Client: The surface this minibinder covers spans a helix, strands and loops of a YCII-related domain-containing protein from Bacteroidota.

The target: MKIKMFAGVLICCTTGFYANVAAQEINKNYDEKLAKELHADAYGMKTYVLAILKTGTEKGFSKAKQDSVFSGHMLNIGKLVKDGKLVVAGPMSKNTNNYRGIFILDVPTISEAEELVRTDPAIQAKLLDVELYIWYGSAALKETLKIHSKIEKQSH

The starting binder: QKSLAGKMDDASAEIAERYFKRFKKFIKKGLSGWQLMYARYLILYDFQEELEEKQKKNGEDDKDKIEDLAEQLKNFMLEELESSQ

Backbone model:
Amino acid sequence: MKIKMFAGVLICCTTGFYANVAAQEINKNYDEKLAKELHADAYGMKTYVLAILKTGTEKGFSKAKQDSVFSGHMLNIGKLVKDGKLVVAGPMSKNTNNYRGIFILDVPTISEAEELVRTDPAIQAKLLDVELYIWYGSAALKETLKIHSKIEKQSH
Amino acid sequence: QKSLAGKMDDASAEIAERYFKRFKKFIKKGLSGWQLMYARYLILYDFQEELEEKQKKNGEDDKDKIEDLAEQLKNFMLEELESSQ
């Protein structure tokens, strides 16, 4: 009865080869449905547009006018977030470059980002200036918006 | 208009009062909590810019004083927000 040893050796060799190939292909934590929903590339990343907001050239407005325009600025941020176009917004502390804040816009091109920032009354009035850059970052950024509503204790 | 004068020189308190009044206007416009905190950064930036211009005009360069005054105004804005529930 010598037939069983020959078959056992053949099965071991083929199983070992297949397991090594399979282990190299996919991250075990990969969620294909979520990656597609977030438009992630194979590395979990995507293209956005970074807006750097700077002090603008308009110097002639009264303080009351400036405040009215900046109220509209903050309302427009809220609208762009609601429309799914703005995933990061934050003001900056006083600095030597006159950088006032950043946006990360969820659009793939500078031209689309220009259309979005033109809706901002502070940019329209030249109280803020904006520089736009293609930016490569985690596709997971949009999930921060869902989490934000869960960690904001005071909404008013 | 009196609470700021207790911790600042008179000239700085006068400037800070103007910026504090601007913050109170944002509260009245019904902005959300994060929008008000955003507005606080915009106001503090402009306040510090005005203090720096004043120092430059007077031949002064005291960054620590400007930072201390900005922290004081920051705290007054937080107290006002907390009291406006």
């Amino acid at each position: 009865m010598k037939i069983k040893m020959f078959a056992g050796v053949l099965i071991c060799c083929t199983t070992g080869f297949y397991a090594n190939v399979a282990a190299q292909e996919i991250n075990k934590n990969y969620d294909e449905k979520l990656a597609k929903e977030l438009h992630a590339d194979a590395y979990g990343m995507k293209t956005y547009v970074l807006a750097i907001l700077k002090t603008g050239t308009e110097k002639g407005f009264s303080k009351a006018k400036q405040d009215s325009v900046f109220s509209g600025h903050m309302l427009n941020i809220g609208k762009l977030v609601k429309d799914g176009k703005l995933v990061v917004a934050g003001p900056m502390s006083k600095n030597t470059n006159n950088y006032r804040g950043i946006f990360i816009l969820d659009v793939p091109t500078i031209s689309e980002a220009e259309e979005l920032v033109r809706t901002d009354p502070a940019i329209q009035a030249k109280l803020l200036d904006v520089e736009l850059y293609i930016w490569y970052g985690s596709a997971a950024l949009k999930e921060t918006l869902k989490i934000h509503s869960k960690i904001e204790k005071q909404s008013h | 208009q009196k609470s700021l004068a207790g911790k600042m020189d008179d000239a700085s308190a006068e400037i800070a009062e103007r910026y504090f009044k601007r913050f109170k206007k944002f509260i009245k416009k019904g902005l959300s909590g994060w929008q008000l905190m955003y507005a606080r950064y915009l106001i503090l930036y402009d306040f510090q810019e005005e203090l720096e211009e004043k120092q430059k005009k007077n031949g002064e360069d005291d960054k620590d004083k400007i930072e201390d005054l900005a922290e004081q105004l920051k705290n007054f804005m937080l107290e006002e927000l907390e009291s406006s529930q």

Consultant: The binder's second helix makes most contacts, meeting the target's nonpolar Phe70, Met74, Ile77 and Pro91 and its positive Lys94 and Arg100. Every structure and outcome here comes from computation, not experiment.

Client: Trial 1 mutates the binder's serine 32 to glutamate and tyrosine 45 to phenylalanine. What happens?

Consultant: It scores about level, so the start remains the baseline. Loop position 32 only grazes the target. Binder Phe45 keeps target Ser93, Lys94 and Arg100 and adds Asn98 and Tyr99, suggesting the hydroxyl is dispensable.

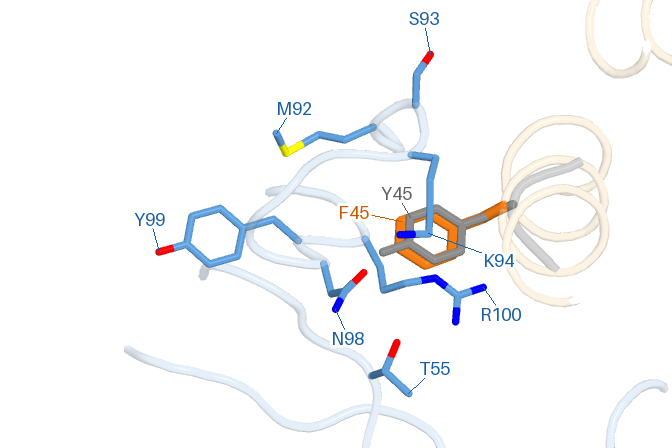
Tyrosine 45 (gray) to phenylalanine (orange), with target Ser93, Lys94 and Arg100 (blue). Each close-up shows one of several predicted models, with close polar atoms joined by dashes; the text goes by what most predictions agree on, which may be fewer bonds.

Client: What about phenylalanine 23 to tyrosine, tyrosine 41 to glycine and glutamate 49 to aspartate?

Consultant: That underperforms in silico and is dropped. Binder Gly41 gives up packing against target Pro91, Met92 and Ser93, while binder Asp49 gains a salt bridge to target Lys94. Position 23 has no lasting contact either way. No single mutation can be blamed.

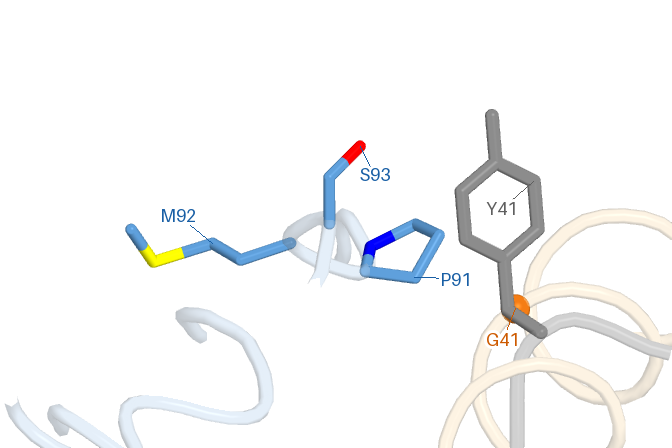
Tyrosine 41 to glycine, beside target Pro91, Met92 and Ser93.

Client: And arginine 22 to phenylalanine with leucine 42 to methionine?

Consultant: The pair is superior by the score and becomes the baseline. In the first helix, Phe22 trades a salt bridge with target Asp67 for packing against Phe70. Binder Met42 keeps target Phe70 and adds packing against Arg100 and Leu128, perhaps because its flexible chain reaches further.

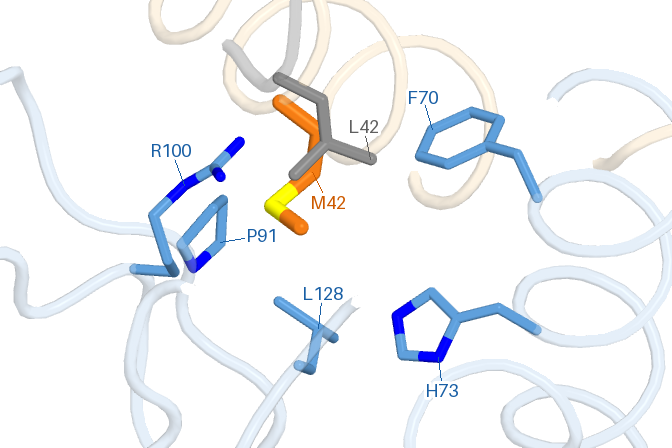
Leucine 42 to methionine, among target Phe70, Arg100 and Leu128.

Client: Trial 4 takes tyrosine 38 to phenylalanine and tyrosine 45 to asparagine.

Consultant: It is far inferior by the score, and the binder cannot be placed reliably. The mutations remove the hydroxyl that hydrogen-bonds to target His73 and the ring lying along the target's Lys94 loop. Either loss could matter.

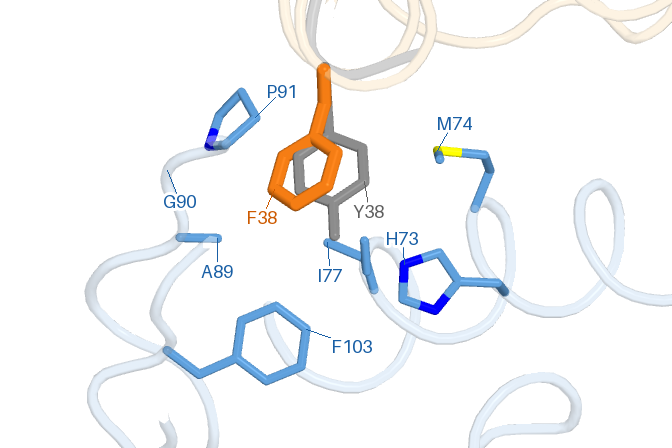
Tyrosine 38 to phenylalanine, near target His73, Met74 and Phe103.

Client: How about phenylalanine 22 to valine, lysine 25 to arginine and tyrosine 45 to aspartate?

Consultant: They are predicted to destabilize the complex greatly. Binder Val22 hardly reaches target Asp67 and Phe70, while Arg25 preserves the binder's salt bridge to Asp67. Binder Asp45 pairs with target Lys94 and Arg100 but loses Ser93 and Asn98. Matching charges apparently cannot make up for two lost rings.

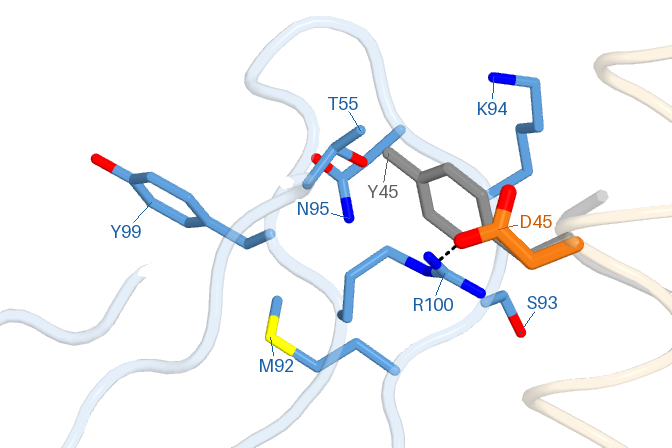
Tyrosine 45 to aspartate, beside target Lys94 and Arg100.

Client: Leucine 36 to phenylalanine, tyrosine 45 to proline and glutamate 49 to phenylalanine?

Consultant: This underperforms badly in silico, with no trustworthy bound arrangement. The original residues touch target His156 and the Lys94 loop. Proline may disrupt the binder's second helix, though its effect is not isolated.

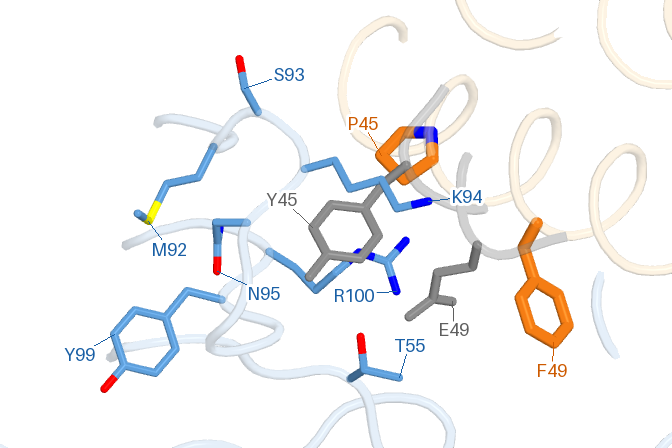
Tyrosine 45 to proline and glutamate 49 to phenylalanine, near target Lys94 and Arg100.

Client: Trial 7 combines tyrosine 41 to glycine with glutamate 82 to lysine.

Consultant: It outperforms the baseline in silico, and both carry forward. Gly41 again sheds packing, and Lys82, in the third helix, only brushes target Gln154. Those contacts don't explain the gain. Binder Trp34 and Tyr38 newly reach target Leu145 and Ala89 respectively, so the helix may settle differently.

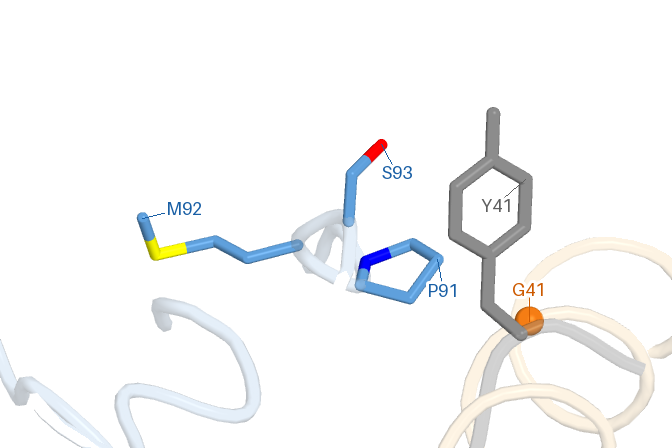
Tyrosine 41 to glycine, with target Pro91, Met92 and Ser93.

Client: What of alanine 39 to methionine and aspartate 46 to isoleucine?

Consultant: The score is essentially unchanged, so neither stays. Binder Met39 touches target Phe70 and Met74, as alanine does. Binder Ile46 replaces a salt bridge to target Arg100 with packing, suggesting that charge pair is negotiable.

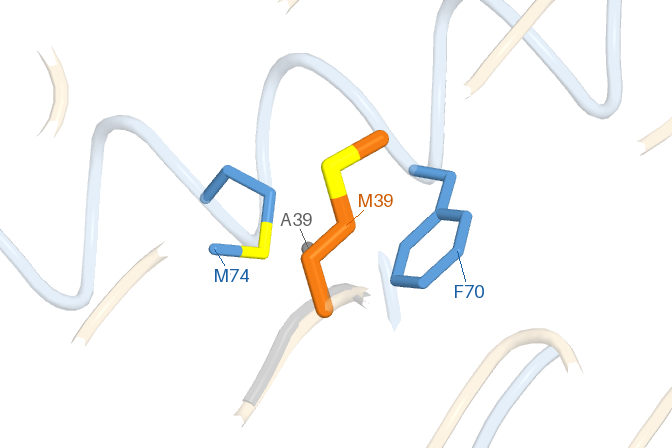
Alanine 39 to methionine, beside target Phe70 and Met74.

Client: And methionine 42 to tyrosine with glutamine 48 to phenylalanine?

Consultant: By the score, that is far inferior. Binder Tyr42 keeps most partners but loses target Pro91, while position 48 still meets target Lys94. A rigid ring may fit poorly at 42, although these modest contact changes leave the cause uncertain.

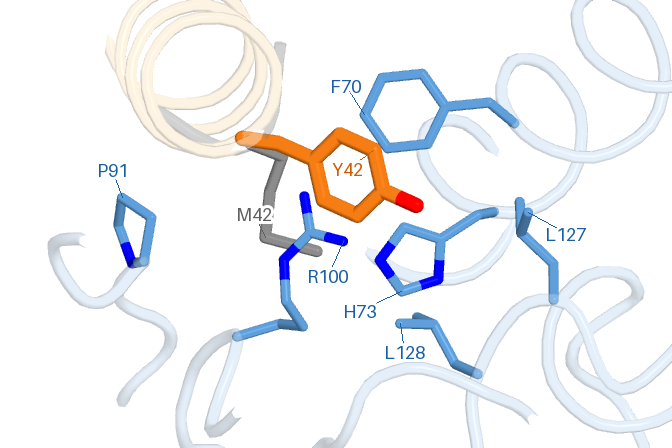
Methionine 42 to tyrosine, among target Phe70, Pro91 and Leu128.

Client: Trial 10 has glutamine 35 to methionine and glutamate 49 to aspartate.

Consultant: Together they are predicted to stabilize the complex, giving a new baseline. Where glutamine skims the target helix, Met35 rests against its Ile77 and Gly78, a plausible nonpolar match. Binder Asp49 exchanges links to target Thr55 and Arg100 for a salt bridge with Lys94. The credit cannot be divided.

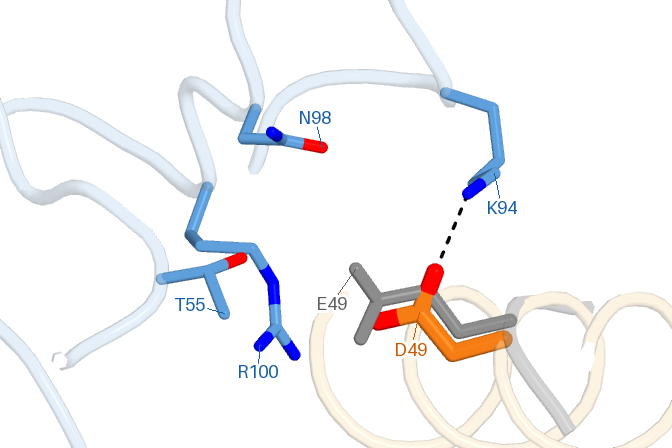
Glutamate 49 to aspartate, near target Thr55, Lys94 and Arg100.

Client: Glutamine 72 to isoleucine and leucine 81 to phenylalanine?

Consultant: The prediction is roughly a tie, and the baseline stands. Both sit in the binder's third helix. Position 72 stays out of the interface, and Phe81 gains packing against target Gln154 and His156 without evident benefit.

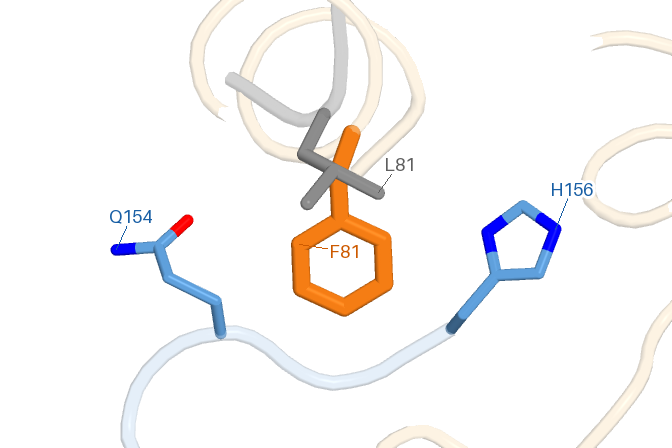
Leucine 81 to phenylalanine, beside target Gln154 and His156.

Client: What about glycine 41 to valine with lysine 82 to glutamine?

Consultant: Again the score hardly moves, and neither is kept. Binder Val41 restores packing against target Pro91, while position 82 loses its faint touch on target Gln154. Neither glycine nor lysine seems indispensable.

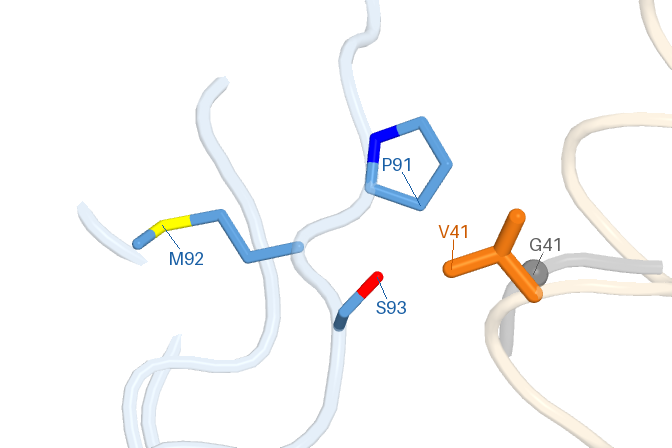
Glycine 41 to valine, beside target Pro91.

Client: Trial 13 changes tryptophan 34 to serine and tyrosine 45 to glutamine.

Consultant: It underperforms in silico. Binder Trp34 spans target Ile77, Val81, Ala89, Leu145 and His148, whereas serine retains only His148. Binder Gln45 hydrogen-bonds to target Met92 and Arg100 but leaves Ser93 and Lys94. The new bonds seem not to repay the lost packing.

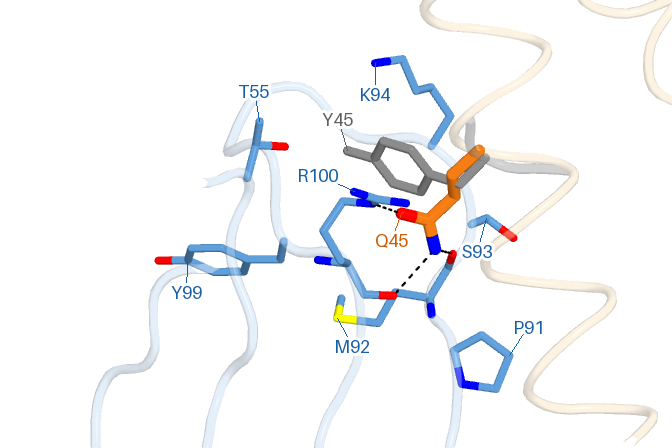
Tyrosine 45 to glutamine, near target Met92, Lys94 and Arg100.

Client: And tryptophan 34 to tyrosine with glutamate 52 to lysine?

Consultant: That scores on a par with the baseline, which stays. Binder Tyr34 keeps target Leu145 and His148 and hydrogen-bonds to the Ala89 backbone, so another aromatic appears acceptable. Binder Lys52 forfeits a salt bridge to target Lys94, seemingly at little cost.

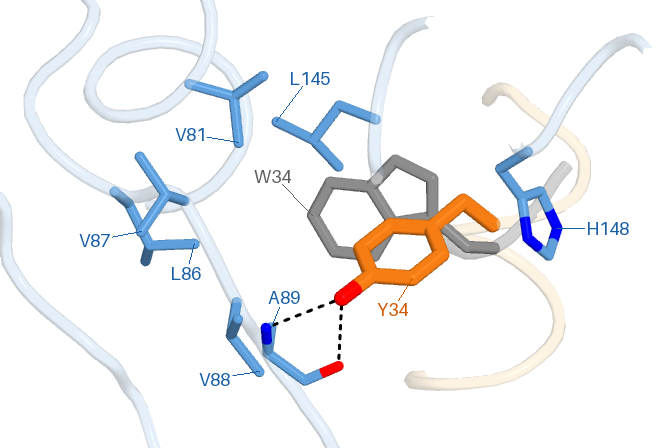
Tryptophan 34 to tyrosine, among target Ala89, Leu145 and His148.

Client: Phenylalanine 22 to tyrosine, tyrosine 38 to phenylalanine and aspartate 49 to asparagine?

Consultant: These are predicted to destabilize the complex substantially. Binder Tyr22 loses target Phe70, and Asn49 reduces the salt bridge with target Lys94 to a hydrogen bond. Binder Phe38 keeps most packing but loses target His73 altogether. Both trials removing this hydroxyl fare very poorly, which implicates it without isolating it.

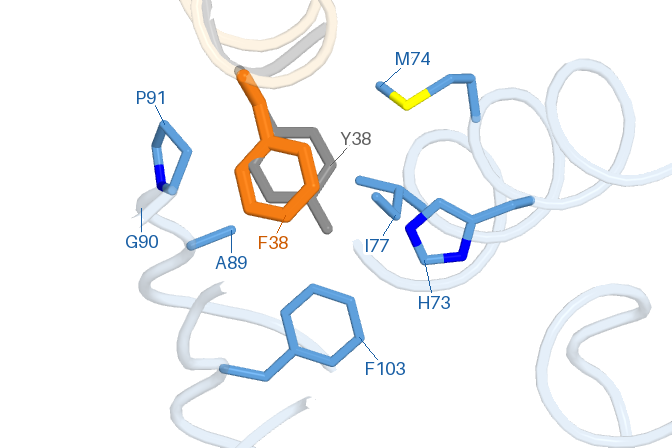
Tyrosine 38 to phenylalanine, with target His73, Ile77 and Pro91.

Client: Trial 16 brings phenylalanine 26 to leucine, leucine 31 to phenylalanine and isoleucine 43 to leucine.

Consultant: It is superior by the score, and all three join the baseline. Binder Leu26 keeps only target Phe70, releasing Ser71 and Met74, and binder Leu43 loosens against Phe70. Loop position 31 goes from glancing contact to covering target Met74 and Leu75, with a backbone hydrogen bond to His156. Binder Gln85 also engages target Ser155. These gains may outweigh the losses.

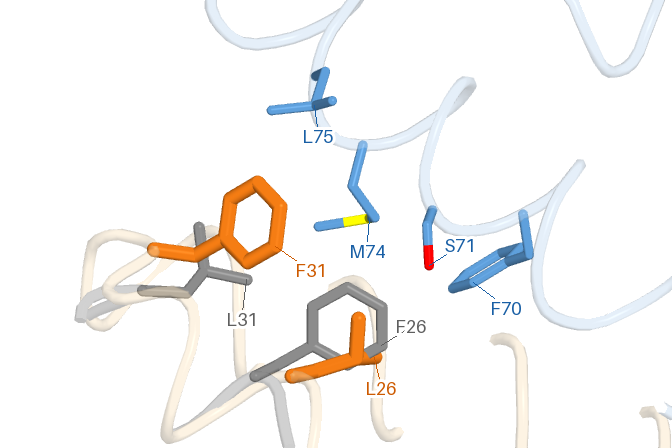
Phenylalanine 26 to leucine and leucine 31 to phenylalanine, along target Phe70, Met74 and Leu75.

Client: How about phenylalanine 22 to tyrosine, leucine 43 to methionine and tyrosine 45 to leucine?

Consultant: That combination is inferior by the score. Binder Tyr22 adds hydrogen bonds to target Asp67 and Ser71, Met43 firms up contact with target Phe70, and Leu45 swaps target Asn98 for Met92. The decline has no obvious cause, though the missing ring at 45 or lost hydrogen bonds from binder Gln85 may contribute.

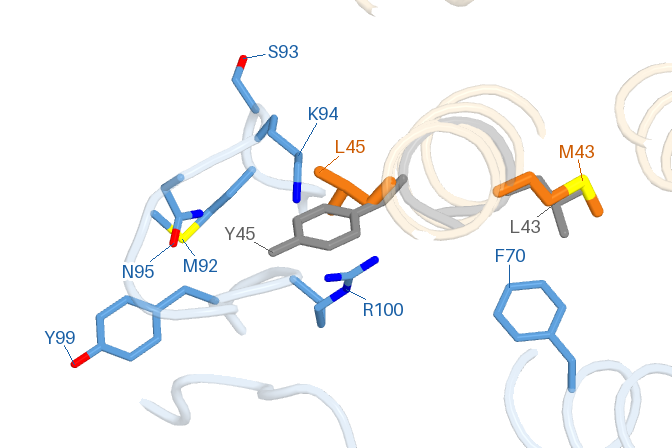
Tyrosine 45 to leucine and leucine 43 to methionine, near target Phe70, Lys94 and Arg100.

Client: Which design comes out best?

Consultant: The one from trial 16, which also carries the mutations of trials 3, 7 and 10. It far outperforms the start in silico, with a confidently predicted interface.

Its sequence: QKSLAGKMDDASAEIAERYFKFFKKLIKKGFSGWMLMYARGMLLYDFQDELEEKQKKNGEDDKDKIEDLAEQLKNFMLEELKSSQ

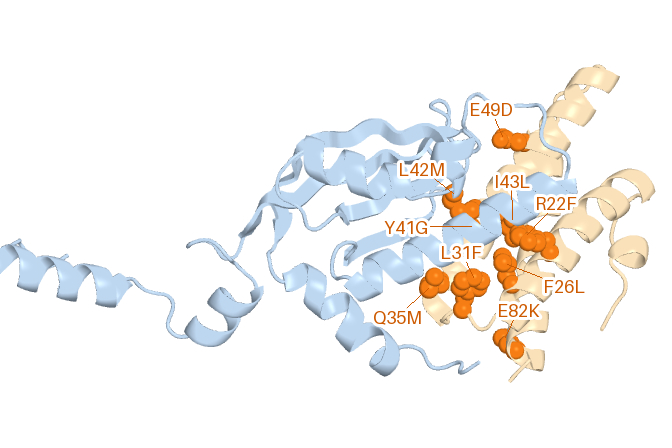
The final complex, with the target pale blue, the binder pale orange and side chains differing from the start as orange spheres.

Client: So what does this target want from a binder?

Consultant: The predictions favor broad packing from the second helix, though grouped mutations make each preference an inference. On the binder, that means a large aromatic at 34 facing target Leu145 and His148, tyrosine at 38 bonding to target His73, and an aromatic at 45 along the target's Lys94 loop. Methionines at 35 and 42 and phenylalanines at 22 and 31 suit the nonpolar stretch from target Phe70 to Ile77. An acidic residue at 49 complements target Lys94, and position 41 can be small.

The predictions argue against shrinking 22 or 34, removing the hydroxyl at 38, putting a bulky ring at 42, or replacing the ring at 45, even when the replacement offers new hydrogen bonds or salt bridges.